Client: The target is a peptidase M23 from Methylobacteriaceae: MESPAGSVRIARRFCAAALVLATQDAGAQAAPCPRRVPVEAPIARPFGIGLRPLSLTPVLHAGVVYVTRPGLTVRALGDGLVASCKAAGRRGSHLWITQRGGLRLRYGPLSTRLRPHAVVQAGAVLGTTLRTPLTLRGLRHGRWVDPLRAACGPVG

The starting minibinder has 91 residues: MEEKVLEKLYELVEDHEDELGEDSEYTENFLQQMVIAAVAEYEEDRKKGISKEEALERAREDYFDSEELKGIMKKIADLLFEFMKEEAKKE

Backbone model:
Amino acid sequence: MESPAGSVRIARRFCAAALVLATQDAGAQAAPCPRRVPVEAPIARPFGIGLRPLSLTPVLHAGVVYVTRPGLTVRALGDGLVASCKAAGRRGSHLWITQRGGLRLRYGPLSTRLRPHAVVQAGAVLGTTLRTPLTLRGLRHGRWVDPLRAACGPVG
Amino acid sequence: MEEKVLEKLYELVEDHEDELGEDSEYTENFLQQMVIAAVAEYEEDRKKGISKEEALERAREDYFDSEELKGIMKKIADLLFEFMKEEAKKE
């Protein structure tokens, strides 16, 4: 990001073309947690900086997308508290779970019976997958973090 | 302020997921960068003694009124600016 310098206020308008890299803390990589998976399915798209197809414009892929089919069991990566369960349009629900260290994980879309304030333990059944592939996101201090790295420890 | 406005952005994108469709991730990324810059410049202006009202207007002109903000992205940007104004009142 840049702030225009000098006394000319007119030149301060936001230039939107170069979006992602200057303000993302995406440089640190860590191995995913061994043996801790939210669903028995391979990863279709990992967390991280990628490129939009045809335009080749940088984009942060804020979630891990899995190759899922409907009806697979989704399990919690760690101990936590259900913060909310929000409708994802016609595609089921997004389930937000608060964990230690200021980490909030979002699982969805999925079918779930969990309600806000429910306590879950690592491995607990959260729900089942739907037609739209499951995505997992991690949010810490207002920034998306690699949820598989963050779920393993206090700092992702 | 930054963290709260960013979390409002994520809420708004989630709420408008059907309208955004495949543009959801791009829209989120774009507006995230915009918010980070806008809040940083707002806070810098405030440290220089510029009034809340003027600092907010500079942020609006420089960031939230971009010609690239169209359609649903503009709608979300407008809601974000209103939320930013409310957050500024708390400080």

Where does it sit?

Consultant: Its first two helices lie against a surface rich in arginine. Binder glutamates and aspartates pair with target R45, R52, R104, R106 and R137, among others, while binder Y10 rests against target L139, G142 and W144. All the structures and outcomes here are computed, with each interface judged from a prediction and nothing measured.

Client: What does Y63F do? Binder Y63, in helix 3, has no lasting target contact.

Consultant: The mutant scores level with the start, which stays in place. F63 makes no lasting contact either, so the hydroxyl seems unimportant here.

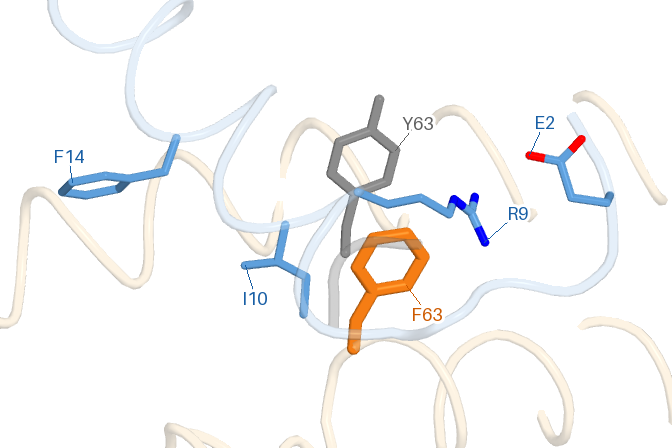
Y63F near target R9, I10 and F14, with the old side chain gray, the new one orange and target residues blue. Throughout, dashed lines are the polar contacts of just the one model drawn; a bond that most other predictions lack is treated as absent in the text.

Client: And R58Q? Binder R58, also in helix 3, sits near the like charge of target R12.

Consultant: It scores about the same and is not kept. Q58 removes that apparent repulsion but adds no contact, and binder E17 loses its salt bridge to target R91.

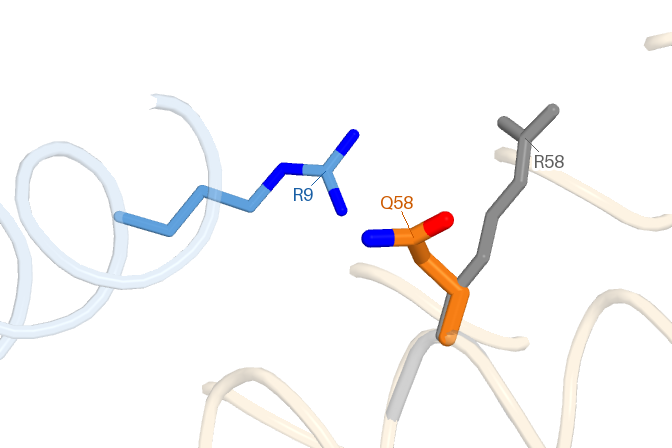
R58Q near target R9, with the old binder overlaid on the new pose.

Client: What about Y10E+N29F+F30V? Besides its ring contacts, Y10 hydrogen-bonds to the backbone of target G142. In helix 2, N29 touches target V59 and L60, bonding to the L60 backbone, while F30 has no steady partner.

Consultant: This scores far below the start, and the binder cannot be placed reliably. Trading Y10's ring for a charge on a largely nonpolar patch is a plausible cause, but the edits are not separated.

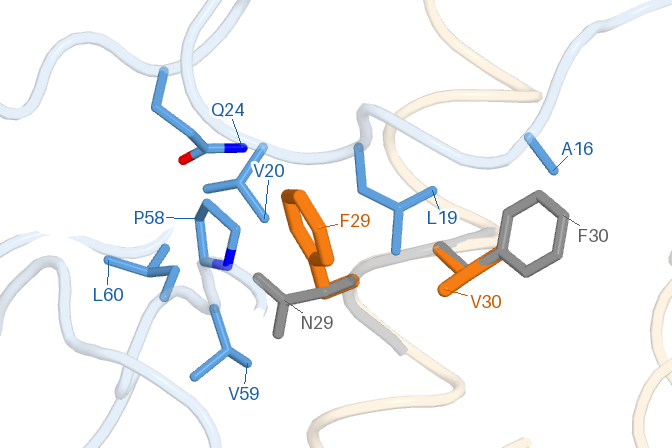
N29F+F30V overlaid on the earlier pose, near target L19, V59 and L60.

Client: How does L6Q+Y26Q+Y63F fare? L6, in helix 1, grazes target G142 and R143; Y26, in helix 2, leans on target R52; Y63 is free of the target.

Consultant: It scores below the start. Q6 still only grazes, Q26 hydrogen-bonds to R52, and F63 meets target R12 and F14. Meanwhile the binder loses E17's bridge to R91 and N29's contact with V59. Y63F is neutral alone, so suspicion falls on the glutamines, without singling out either.

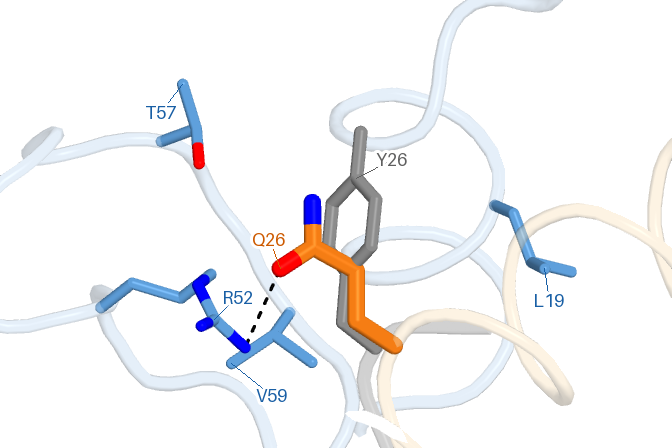
Y26Q among target L19, R52, T57 and V59.

Client: And Y26N+F30V+E67I? Of these, only Y26 has a steady partner, R52; E67 lies in a binder loop.

Consultant: The score is essentially unchanged, so the start remains. N26 touches and hydrogen-bonds to R52, while V30 and I67 engage nothing. The pose shifts, giving up salt bridges to target R91 and R52 for contacts with target K86 and G89, which may roughly cancel.

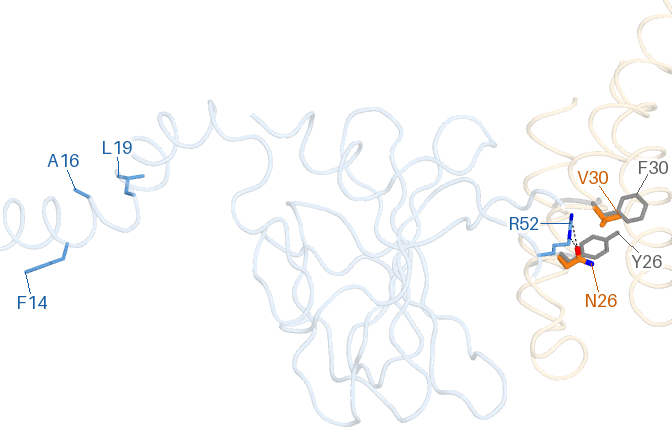
Y26N+F30V near target F14, A16, L19 and R52.

Client: What about N29Y, at the residue touching V59 and bonding to the L60 backbone?

Consultant: It scores above the start and becomes the best design so far. Y29 gives up the hydrogen bond but spreads across target L21, I49, P58, V59 and L60. These are all nonpolar, so a broad ring probably buries them better than a small amide does.

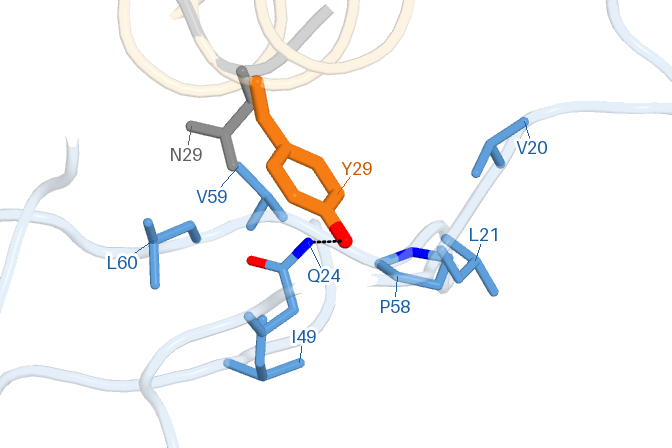
N29Y among target L21, I49, P58, V59 and L60.

Client: What happens on adding Y26G+A59V+E67G? Y26 now touches target R52 and T57, while A59, in helix 3, and E67 have no steady partners.

Consultant: The mutant scores above the N29Y design, and all three edits carry forward. The G26 backbone hydrogen-bonds to R52, and binder E25 gains a salt bridge to target R137. V59 and G67 of the binder make no lasting contact. The new polar links may help, but no edit can take the credit alone.

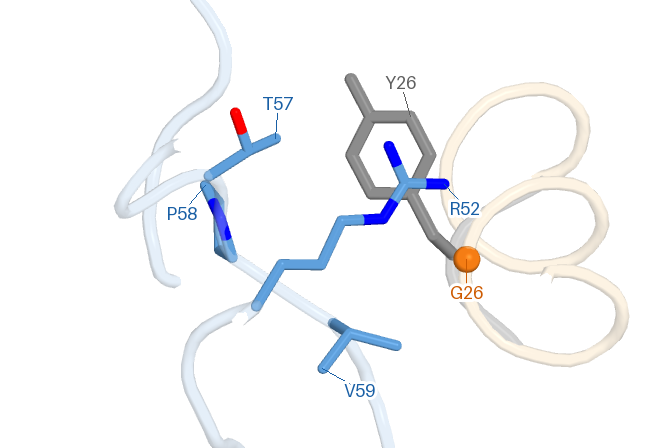
Y26G beside target R52, T57, P58 and V59.

Client: And D18Y+E41M+D62E? D18, in helix 1, brushes target G89 and R90. E41, in helix 2, and D62, in helix 3, hold nothing steadily.

Consultant: It scores on a par with the best design so far and is set aside. Y18 lies against R90 and hydrogen-bonds to it, and binder E25 meets target H61, while M41 and E62 stay unengaged. Added contacts need not improve the prediction.

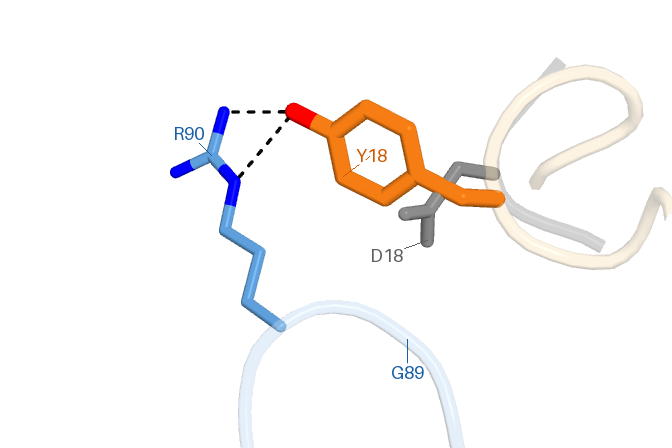
D18Y beside target G89 and R90.

Client: How about Y10G+E44K+E61R? Y10 still holds L139, G142 and W144, while E44, in helix 2, and E61, in helix 3, have no regular contact.

Consultant: That scores far below the best design so far, with no dependable placement. Glycine removes the ring and may weaken the helix, again suggesting that Y10 is an anchor. However, two charge reversals could also hurt near so many target arginines.

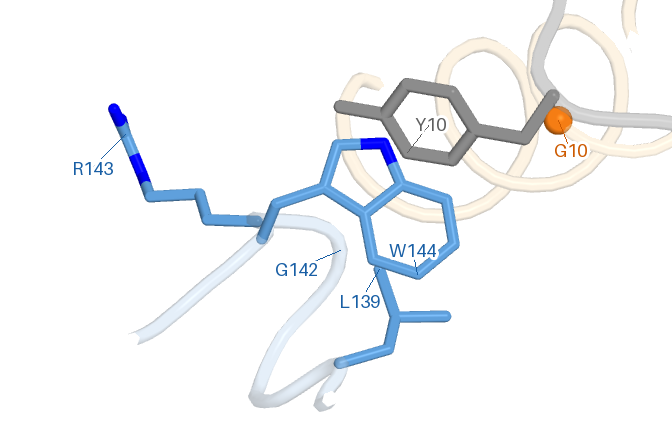
Y10G beside target L139, G142, R143 and W144.

Client: What does D18Y do alone, where the aspartate just brushes G89 and R90?

Consultant: The score hardly moves, and the edit is not kept. Y18 rests only on G89, apparently too little surface to matter.

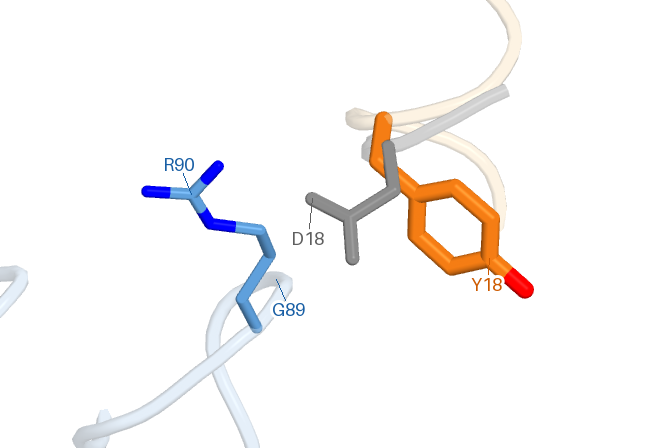
D18Y near target G89 and R90.

Client: And E3Q+E17G+Q33F? In helix 1, E3 touches target H141 and E17 skims target H94. Q33, in helix 2, currently has no steady partner.

Consultant: The mutant scores far below the best design so far, and its position on the target is uncertain. Lost negative charge, a helix loosened by glycine or a crowding ring could each contribute; the modest original contacts do not explain it.

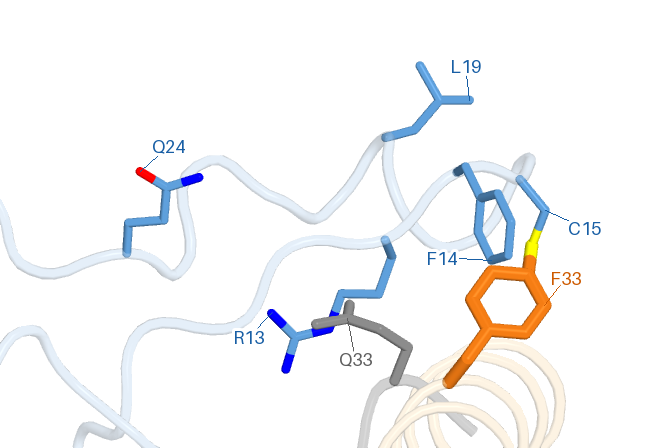
Q33F near target F14, C15, L19 and Q24.

Client: What about D18Y+G26Y+L79K? D18 brushes G89 and R90, the G26 backbone bonds to R52, and L79, in helix 4, has no steady target contact.

Consultant: This scores far above the best design so far and replaces it. Y18 now lies against target A88, G89 and H94, hydrogen-bonding to H94. The restored Y26 covers target L19, R52 and T57, while K79 stays unengaged. Binder E14 gains contact with W96 and E17 bridges to R106, though E25 swaps its links to A62 and R137 for contact with H61.

D18Y alone is neutral, and Y26 was dropped earlier in a mutant that improved, so the gain probably depends on the combination. The two rings may seat the binder together, but a role for L79K cannot be excluded.

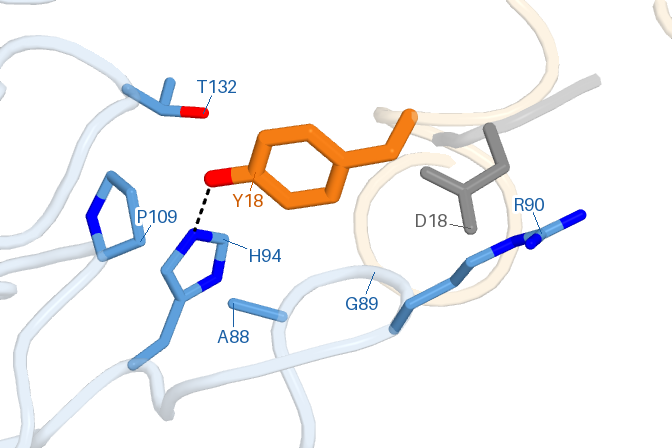
D18Y among target A88, G89, R90 and H94.

Client: How does Y26K+F30Y+R58E fare? Y26 covers L19, R52 and T57. F30 now touches target F14, C15 and A16, and R58 lies against target R9 despite their like charges.

Consultant: It scores far below the best design so far. K26 puts a positive charge beside R52, and neither Y30 nor E58 holds a contact. The pose shifts, costing Y18 its A88 contact and H94 bond, and E17 its R106 bridge. Repulsion and lost nonpolar contact are both plausible causes.

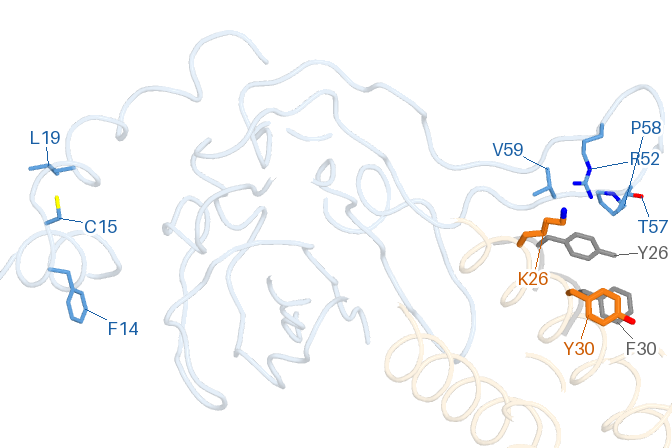
Y26K+F30Y near target F14, C15, L19, R52 and T57.

Client: And E28W+R58Y+D62Q? E28, in helix 2, bridges to target R137 and bonds to W144. R58 touches R9. D62 now bridges to R9 and hydrogen-bonds to the backbones of target R12 and F14.

Consultant: The mutant scores far below the best design so far, without a trustworthy pose. Two well-connected acids disappear together, which probably matters, though the bulky new rings may also fit poorly.

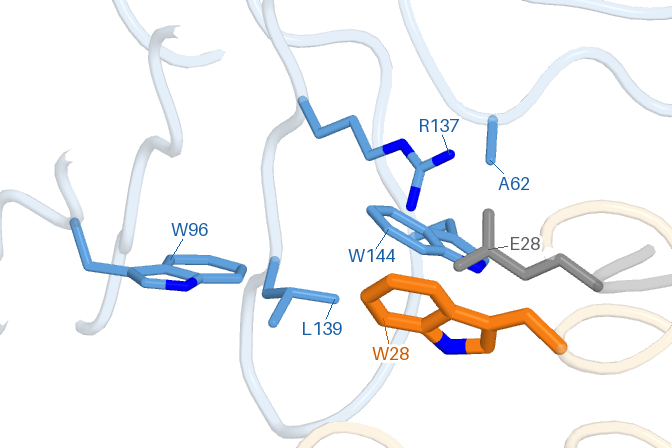
E28W near target W96, R137, L139 and W144.

Client: What about E41Q+R58L+S66F? E41 now bridges to target R9 and R12, R58 touches R9, and loop residue S66 bonds to the backbone of target F14.

Consultant: It scores below the best design so far. None of the new residues holds a contact, and the binder also loses E25's contact with H61 and Y29's with L19. Losing the bridges and hydrogen bond is a likely cause. E41 was replaceable in an earlier mutant, but had no partner then.

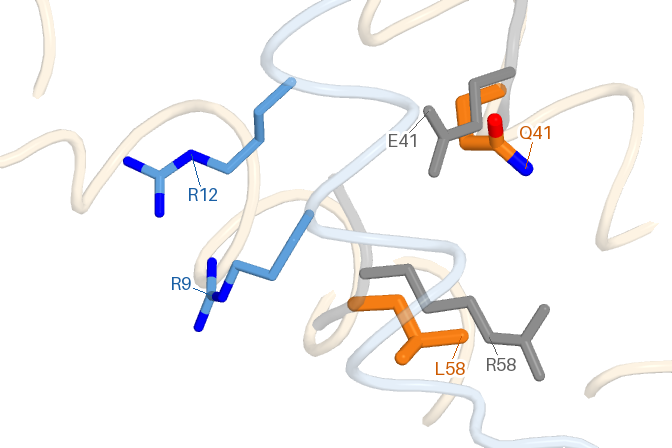
E41Q+R58L near target R9 and R12.

Client: Which design comes out best overall?

Consultant: The one from D18Y+G26Y+L79K, which scores far above the start and has a confidently predicted interface. Its net edits are D18Y+N29Y+A59V+E67G+L79K, and its sequence is: MEEKVLEKLYELVEDHEYELGEDSEYTEYFLQQMVIAAVAEYEEDRKKGISKEEALERVREDYFDSGELKGIMKKIADKLFEFMKEEAKKE

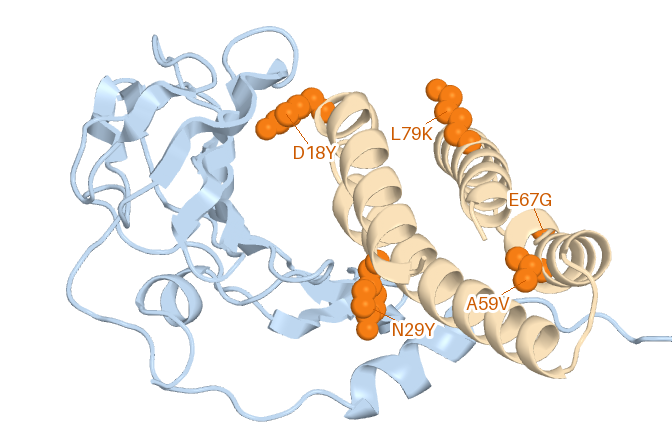
The final complex, with the target pale blue, the binder pale orange and side chains that differ from the start as orange spheres.

Client: So what does this target want from a binder?

Consultant: The predictions favor aromatic rings on its nonpolar patches, with acids around them. Binder Y29, over target P58, V59 and L60, has the clearest support, since that edit helps alone. Y10 appears to anchor at target L139 and W144, and F30 covers target F14 to A16. Y18 at target H94 and Y26 at target L19 and R52 are favored together, though neither is an improvement in every setting.

For the target's positive charges, the predictions favor keeping binder E14 and E17 at R106, D23 at R52, E25 at R45, E28 at R137, and E41 and D62 near R9 and R12, with S66 bonding to the F14 backbone. They argue against removing Y10's ring, putting a positive side chain beside R52 or neutralizing paired acids, though each warning rests on mutants with several edits.